# Nanobody design against structural protein P5

The target is structural protein P5, or possibly one domain of it: MIPRGIRNNNPGNIRHGEKWQGLAKDQKDESFCTFETPEYGIRALCKIIKTYRNKYGLKTVKEIIDRFAPPVENDTKAYINHVANALDIEPTTEFDLNQDNLLILIKSIIKHENGIQPYSNETIIKGINMS

The starting nanobody, numbered sequentially along the chain: EVQLLESGGGLVQPGGSLRLSCAASGRTISGYSMAWFRQAPGKERELVSEINSNGGTYYADSVKGRFTISRDNSKNTLYLQMNSLKPEDTAVYYCNAGRISDDGDLNYWGQGTLVTVSS

This is the structural model for those sequences.
């Protein structure tokens, strides 16, 4: 069975309500956007993360994930730890959004959101560069 | 264009309460993510709370359980109910309206309202 975010080309599980480049004509999921390609879904996720840093001043894994996936009481701590471990930093360590860190961050978000991370580095980097 | 005007700041004792308001004009706020930021002397501006256009809310750890964000779209107004106030809540509080989208960075700020928590 293909995870919902992967079927939607929306591996960040971005909800409806905002304008995004690359939204598919047929929106087949009631809660989450459907993108034409995974690169567009990754691009949108990357733009959200960059905005958290640049506008909201969110510079750590804890801050970014707390904002991206606000607590449903029993899940956000595990999410934070998963992402921080992938980056090999503490959840409260400030880090830069360079391409290497973005690649790891996006892969770990995709893995947590969908249970699998099926995309090549090339696909993810293309989405990052489109953002 | 959206103009945002904060009110309700003032001097309050520790443990007290204040309700901040942010009146919006120019456009309705119903399509925006609305937020409260604060900036204490000598510190960077920080996100306090946010309510998105779908009603979902976010709170910084330092204010969870004490602050409540709400919006009244009929009055075009954003609110922040601040209970159990502490000296570390002393800051200028700013209202923000924005969207994270490809339709440009719609990002509007109010002028701020000062909250001082002191005995």
């Amino acid at each position: 069975m293909i995870p919902r975010g992967i079927r939607n080309n929306n591996p960040g599980n971005i909800r409806h309500g905002e304008k995004w480049q690359g939204l598919a004509k047929d929106q087949k999921d009631e809660s989450f956007c459907t993108f034409e390609t995974p690169e567009y879904g990754i691009r949108a996720l990357c733009k959200i993360i960059k905005t958290y840093r640049n506008k909201y001043g969110l510079k750590t894994v804890k801050e970014i994930i707390d904002r991206f996936a606000p607590p449903v009481e029993n899940d956000t701590k595990a999410y934070i730890n998963h992402v921080a471990n992938a980056l090999d930093i503490e959840p409260t360590t400030e880090f830069d959004l360079n391409q290497d860190n973005l690649l790891i961050l996006i892969k770990s978000i995709i893995k947590h959101e969908n249970g699998i991370q099926p995309y090549s580095n090339e696909t993810i980097i293309k989405g990052i560069n489109m953002s | 264009e959206v103009q945002l005007l904060e009110s309700g700041g003032g001097l309050v004792q520790p443990g007290g309460s204040l309700r901040l308001s942010c009146a919006a004009s120019g456009r309705t706020i119903s399509g925006y993510s609305m937020a409260w930021f604060r900036q204490a002397p000598g510190k960077e501006r920080e996100l306090v709370s946010e309510i998105n256009s779908n009603g979902g809310t976010y709170y910084a750890d330092s204010v969870k359980g004490r602050f409540t964000i709400s919006r009244d779209n009929s009055k075009n107004t954003l609110y922040l109910q601040m209970n159990s106030l502490k000296p570390e809540d002393t800051a200028v509080y700013y209202c923000n309206a924005g969207r994270i989208s490809d339709d440009g960075d719609l990002n509007y700020w109010g002028q701020g309202t000062l909250v001082t928590v002191s005995s």

Every structure and binding effect described here comes from computation, not measurement.

## I100Y and D102L

This candidate changes two binder CDR3 residues. I100 rests against target I48, T51 and Y52. D102 forms a salt bridge with target R43, lies against W20 and Q21, and hydrogen-bonds to the backbone of K19 and Q21.

In prediction, the pair looks like a worse binder than the starting design, which remains the baseline. No reliable pose emerges. Leucine cannot form the salt bridge and tyrosine may fit poorly, but either swap could be responsible.

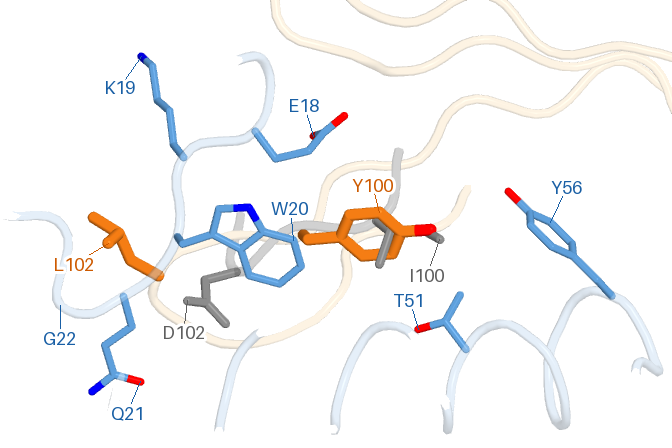
I100Y and D102L near target K19, W20, Q21 and T51, with old side chains gray, new ones orange and target residues blue. In every panel, a dashed line is a polar contact in that particular model; the description keeps to bonds found in a majority of the models.

## D103E

Binder D103, in CDR3, lies against target K19. Glutamate keeps the charge and adds a methylene.

Predicted binding is likely looser than the baseline's, and the swap is dropped. The model cannot place this candidate with confidence, so contacts offer no explanation.

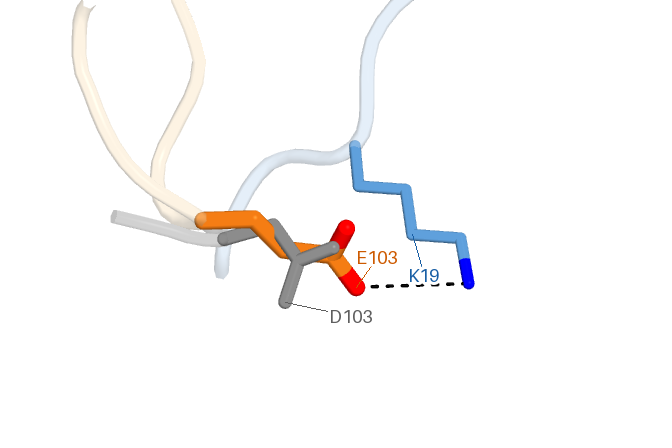
D103E beside target K19.

## Y58Q and I100D

Binder Y58, in CDR2, leans on target D66 and R67, while binder I100 touches target I48, T51 and Y52.

Together the swaps seem to hurt modelled binding, so the baseline stays. The pose is uncertain. Both replace a largely nonpolar packing surface with a polar group, a plausible cost that cannot be assigned to either alone.

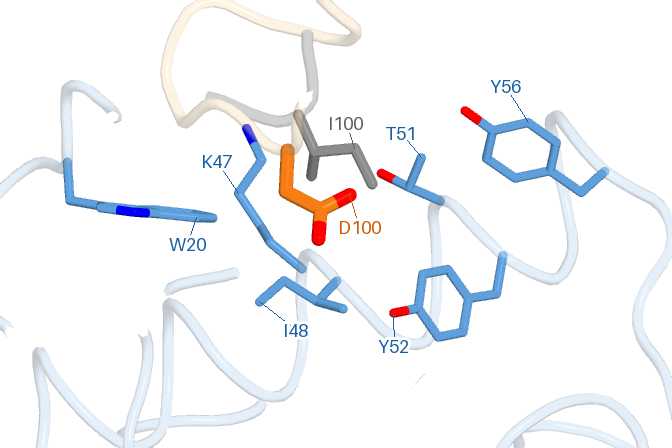
I100D among target W20, I48, T51, Y52 and Y56.

## R99F

Binder R99, in CDR3, sits against target E18.

According to the model, R99F likely diminishes binding, and arginine stays. There is no trustworthy pose to inspect, though a nonpolar ring is probably a poorer neighbor for glutamate than arginine is.

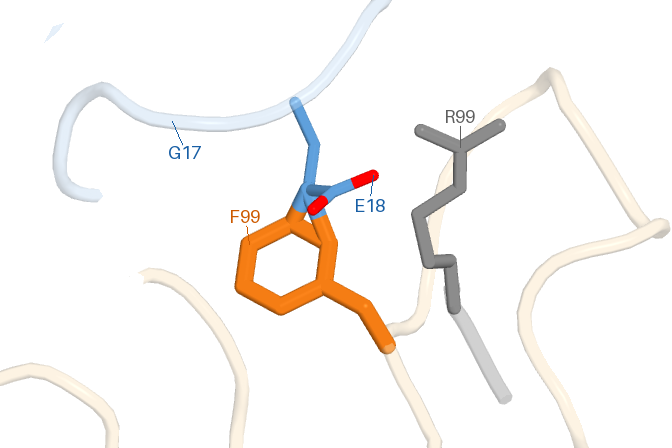
R99F near target G17 and E18.

## I100F

Here the binder's I100, which contacts target I48, T51 and Y52, is swapped on its own for a larger hydrophobic residue.

The candidate looks like a weaker predicted binder than the baseline and is set aside. Its placement is unresolved, but the result suggests that being hydrophobic is not enough here.

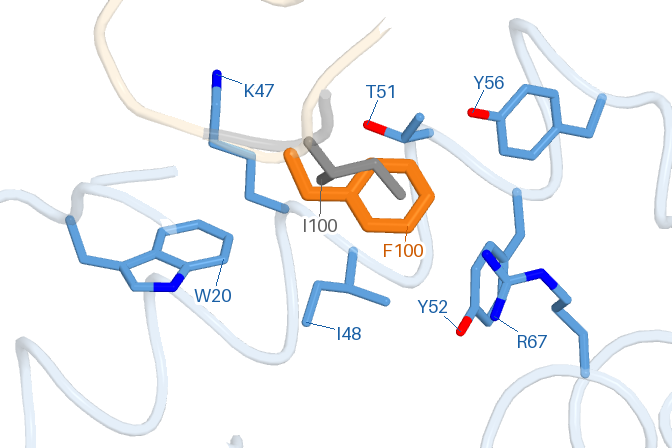
I100F among target W20, I48, T51, Y52 and Y56.

## N52M

Binder N52, in CDR2, has no consistent contact with the target.

Binding is computed to be likely tighter, and N52M becomes the baseline. Methionine settles against target R67, probably because its flexible, nonpolar chain suits the hydrocarbon part of arginine. In CDR3, binder S101 trades packing on target K19 for a hydrogen bond to that residue's backbone.

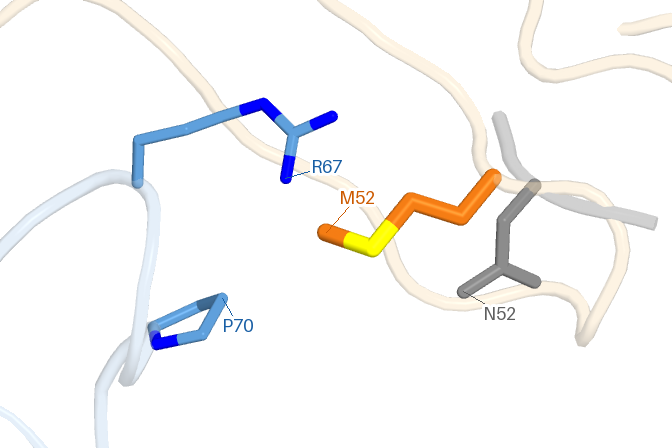
N52M near target R67 and P70.

## Y58S

This swap replaces binder Y58, whose side chain lies against target D66 and R67, with a small polar residue.

It seems to hurt predicted binding badly and is not kept. No dependable pose is found. Serine retains a hydroxyl but has no ring, which suggests that tyrosine's broad surface matters.

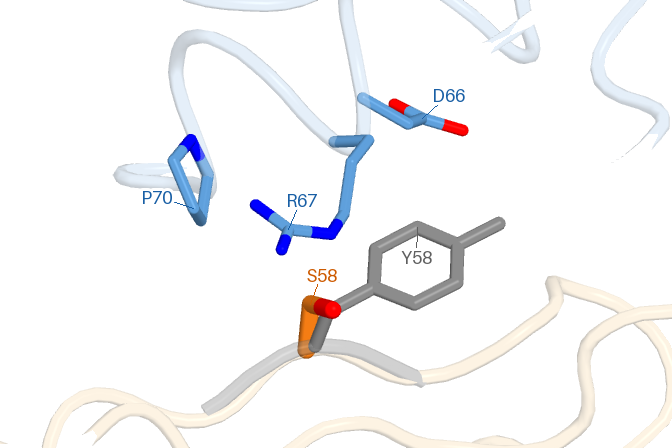
Y58S laid onto the baseline's pose, near target D66, R67 and P70.

## S101G and G104D

Both positions are in the binder's CDR3. S101 touches target E18 and hydrogen-bonds to the backbone of K19, while G104 makes no lasting contact.

The model says the pair likely enhances binding by a wide margin, and both swaps join N52M in the baseline. Binder D104 forms a salt bridge with target K47, and the G101 backbone hydrogen-bonds to target E18 and K47. Binder R99 gains a hydrogen bond to the target G17 backbone, the I100 backbone bonds to target E18, and D102 packs against target K47.

Glycine may let the loop settle closer while aspartate pairs with the lysine, but their shares of the gain cannot be separated.

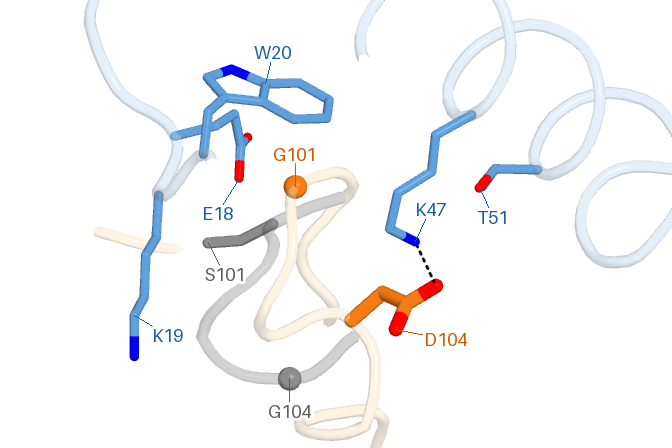
S101G and G104D near target E18, K19, W20 and K47.

## N107D

Binder N107, in CDR3, hydrogen-bonds to target K55.

N107D looks neither better nor worse than the baseline in predicted binding, so asparagine stays. The hydrogen bond becomes a salt bridge to the same lysine. The added attraction may be offset by the cost of stripping water from a charged group.

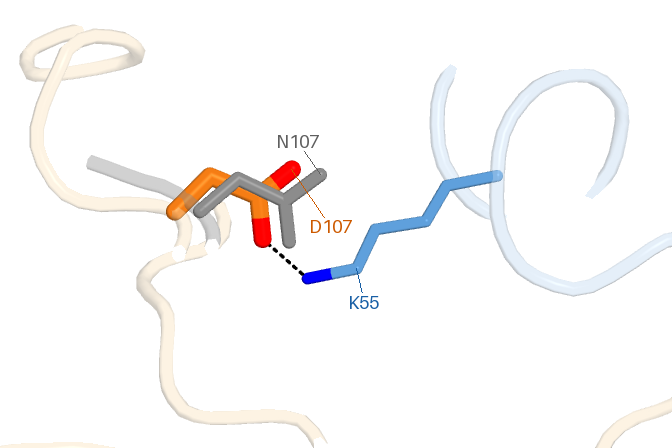
N107D beside target K55.

## Y58E and N96Y

Binder Y58 rests on target D66 and R67. Binder N96, at the base of CDR3, only grazes target K55 in this baseline.

Modelled binding is likely far looser, and neither swap is kept. The candidate has no convincing pose. Glutamate removes the ring and brings negative charge near target D66, while tyrosine at binder position 96 may crowd its surroundings. Either could contribute.

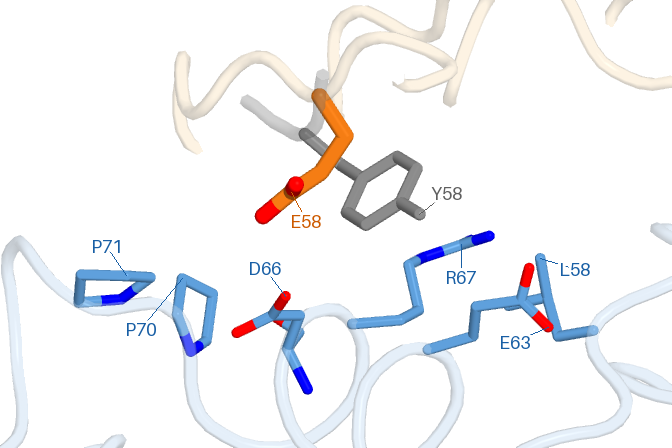
Y58E near target E63, D66, R67 and P70.

## G56S

Binder G56, in CDR2, has no stable contact with the target.

Serine seems to help predicted binding and is added to the baseline. It only brushes target P70, while binder E50 gains packing against target R67. Such small contacts do not fully explain the gain, though serine may steady the loop by limiting backbone freedom.

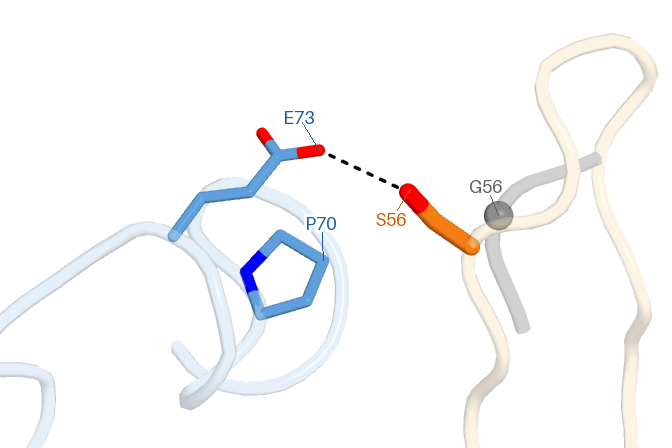
G56S near target P70 and E73.

## Y58L

Binder Y58, still against target D66 and R67, is swapped for an aliphatic residue.

By the model's account, Y58L likely weakens binding, and tyrosine stays. Leucine reaches the same target residues, and binder M52 picks up target P70. However, the backbones of binder I100 and G101 lose their hydrogen bonds to target E18, with G101 bonding to target K47 instead. A flat ring may suit the arginine better and help hold the whole binder in position.

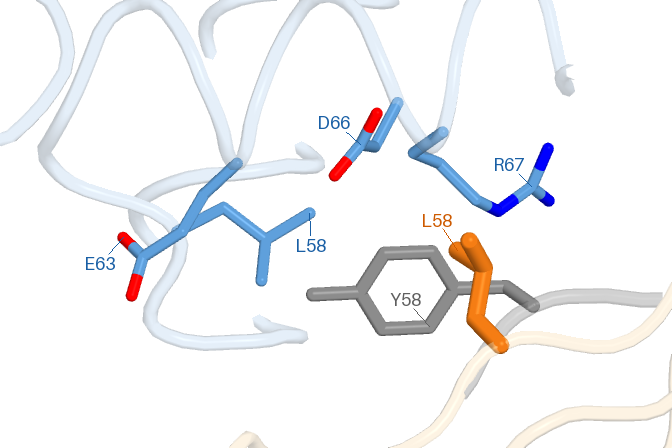
Y58L near target L58, E63, D66 and R67.

## I100F on the updated baseline

Binder I100 now contacts target I48, T51 and Y56, and its backbone hydrogen-bonds to target E18.

I100F again looks like a worse binder in prediction and is dropped. The ring keeps those contacts and also reaches target E18, W20, Y52 and R67. Binder D102 and D103 gain salt bridges to target K47 and K19 respectively, while binder R99 stops packing against target E18. The wider contact does not explain the outcome, although the ring may fit only with some strain.

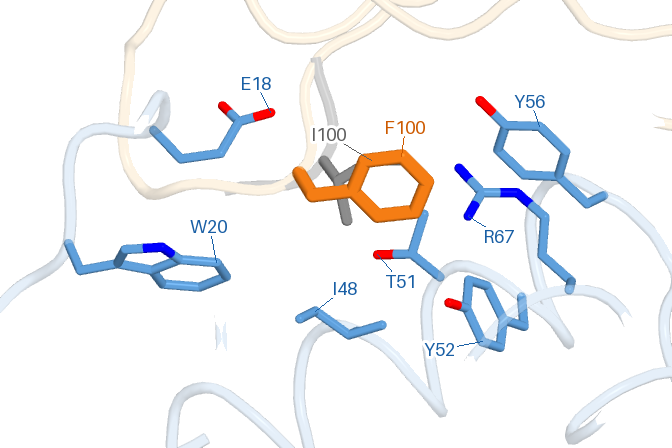
I100F among target W20, I48, T51, Y52, Y56 and R67.

## I100L

This candidate replaces binder I100, seated against target I48, T51 and Y56, with an isomer that branches one carbon farther out.

Computed binding is likely looser, so isoleucine stays. Leucine keeps the backbone bond and touches target E18 and T51, but loses I48 and Y56. Binder R99 also loses its packing against target E18. Since the size is unchanged, shape probably matters.

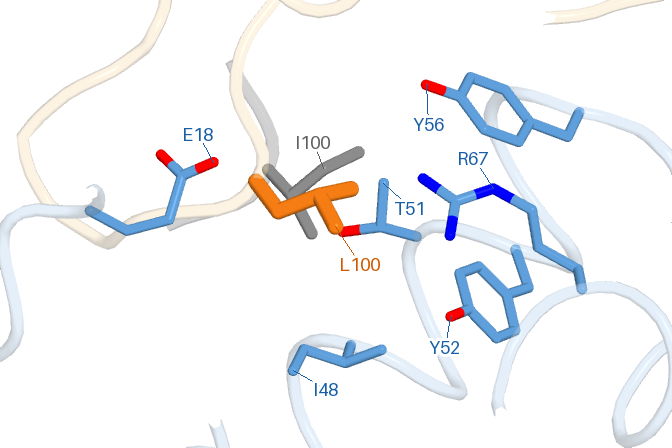
I100L near target E18, I48, T51 and Y56.

## I100M

Methionine puts an unbranched chain where binder I100 meets target I48, T51 and Y56.

The swap seems to hurt modelled binding and is not carried forward. Methionine keeps those contacts and the backbone bond, and adds packing against target E18 and Y52, so lost contact is not the explanation. Isoleucine's branch next to the backbone, which every replacement tried lacks, may hold the loop in a suitable shape.

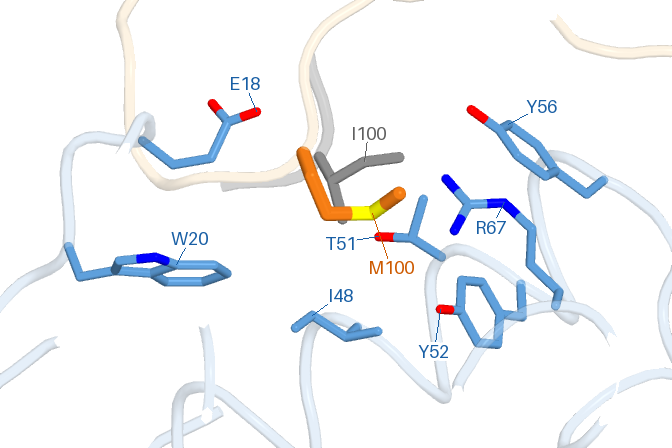
I100M among target E18, I48, T51, Y52 and Y56.

## D102E

Binder D102 forms a salt bridge with target R43, lies against W20 and K47, and hydrogen-bonds to the backbone of K19 and Q21.

The model indicates that D102E likely diminishes binding sharply, and aspartate stays. Glutamate keeps the salt bridge and the bond to target Q21, but loses the backbone pairing with K19 and the packing on K47. Binder R99 and I100 also lose their hydrogen bonds to target G17 and E18 respectively. The longer chain probably pushes CDR3 out of register with this target loop.

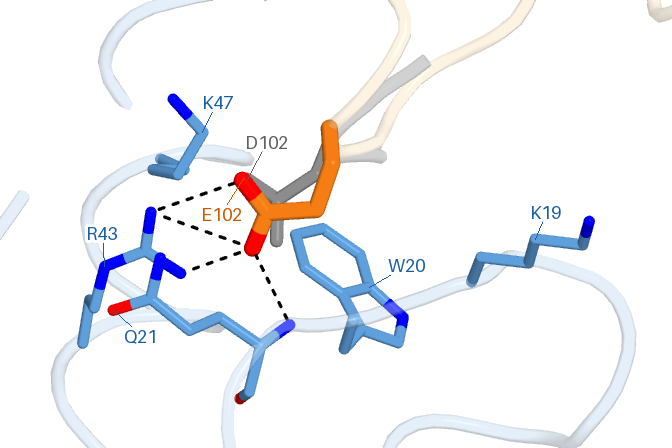
D102E near target K19, W20, Q21, R43 and K47.

## S56N and Y58S

In the binder's CDR2, S56 lightly touches target P70, and Y58 lies against target D66 and R67.

The pair looks like a poorer predicted binder than the baseline, which stands. Binder N56 still only skims the proline, and S58 holds no regular contact. Binder E50 loses its hydrogen bond to target Y56, and binder R99 its bond to target G17. Losing the ring is a likely cause, given the earlier Y58S result, but the effect of S56N alone is unknown.

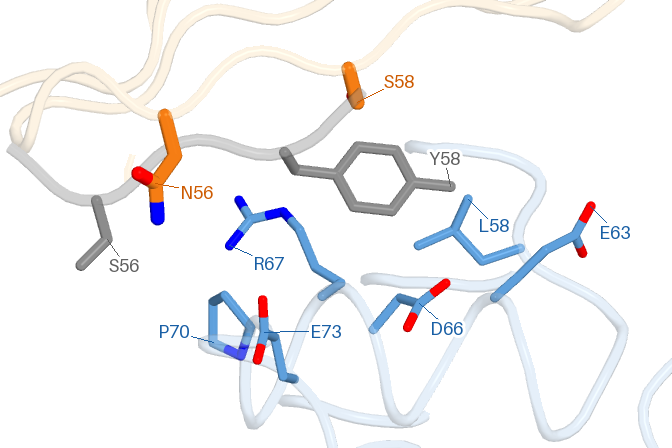
S56N and Y58S near target D66, R67, P70 and E73.

## R99K and G101S

Binder R99 hydrogen-bonds to the target G17 backbone and meets target E18 through packing and a salt bridge. The backbone of binder G101 also bonds to target E18.

Predicted binding is likely much looser, and the baseline is unchanged. Binder K99 keeps only the packing, while S101 touches target K19 and lacks the bond to E18. Hydrogen bonds from binder E50, N96 and I100 to target Y56, K55 and E18, respectively, also disappear. Lysine may be unable to reproduce arginine's bonding geometry, and serine may restrict the loop, but neither can be singled out.

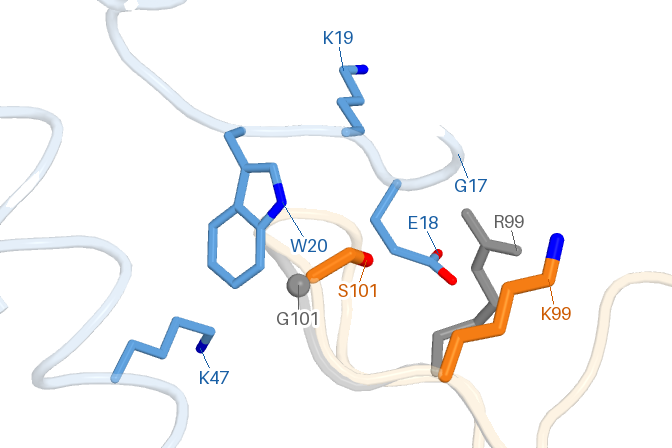
R99K and G101S near target G17, E18, K19 and K47.

## The final design

The best design carries N52M, G56S, S101G and G104D. It has a confidently modelled interface and is predicted to bind far better than the starting nanobody.

Final sequence: EVQLLESGGGLVQPGGSLRLSCAASGRTISGYSMAWFRQAPGKERELVSEIMSNGSTYYADSVKGRFTISRDNSKNTLYLQMNSLKPEDTAVYYCNAGRIGDDDDLNYWGQGTLVTVSS

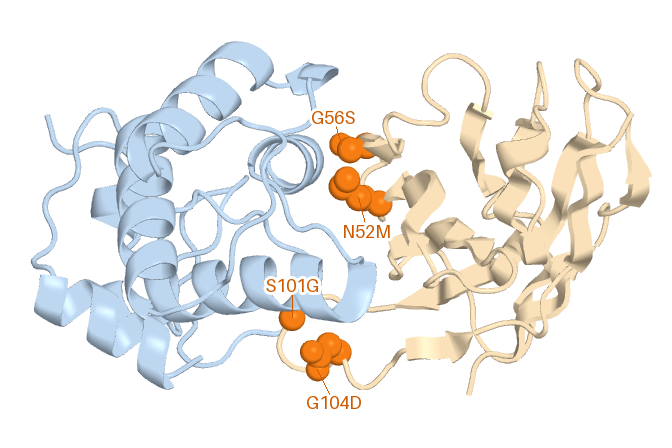
The final complex, with the target pale blue, the binder pale orange and the changed side chains as orange spheres.

## What P5 wants from a binder

The predictions favor a CDR3 that closely follows the target loop from G17 to Q21. The binder's preferred residues are arginine at 99 for target G17 and E18, isoleucine at 100 for target I48, T51 and Y56, and aspartate at 102 for target R43 and the loop backbone. Aspartate also beats glutamate at 103. Glycine at 101 and aspartate at 104, the latter facing target K47, are favored as a pair. Position 107 accepts asparagine or aspartate opposite target K55.

In CDR2, the predictions favor tyrosine at 58 against target D66 and R67, methionine at 52 against R67, and serine at 56 near P70. Binder F37, L47 and E50 meet target Y56, and binder E44, E50, D61 and K64 form salt bridges with target K59, R67, K62 and D66 respectively, though none of these binder positions is varied.

The predictions argue against removing the ring at binder position 58, replacing I100 even with another hydrophobic residue, putting a ring at 99, or lengthening the aspartates at 102 and 103. They favor keeping the shape of these residues and adding contacts from neighboring positions that make little use of the target's surface.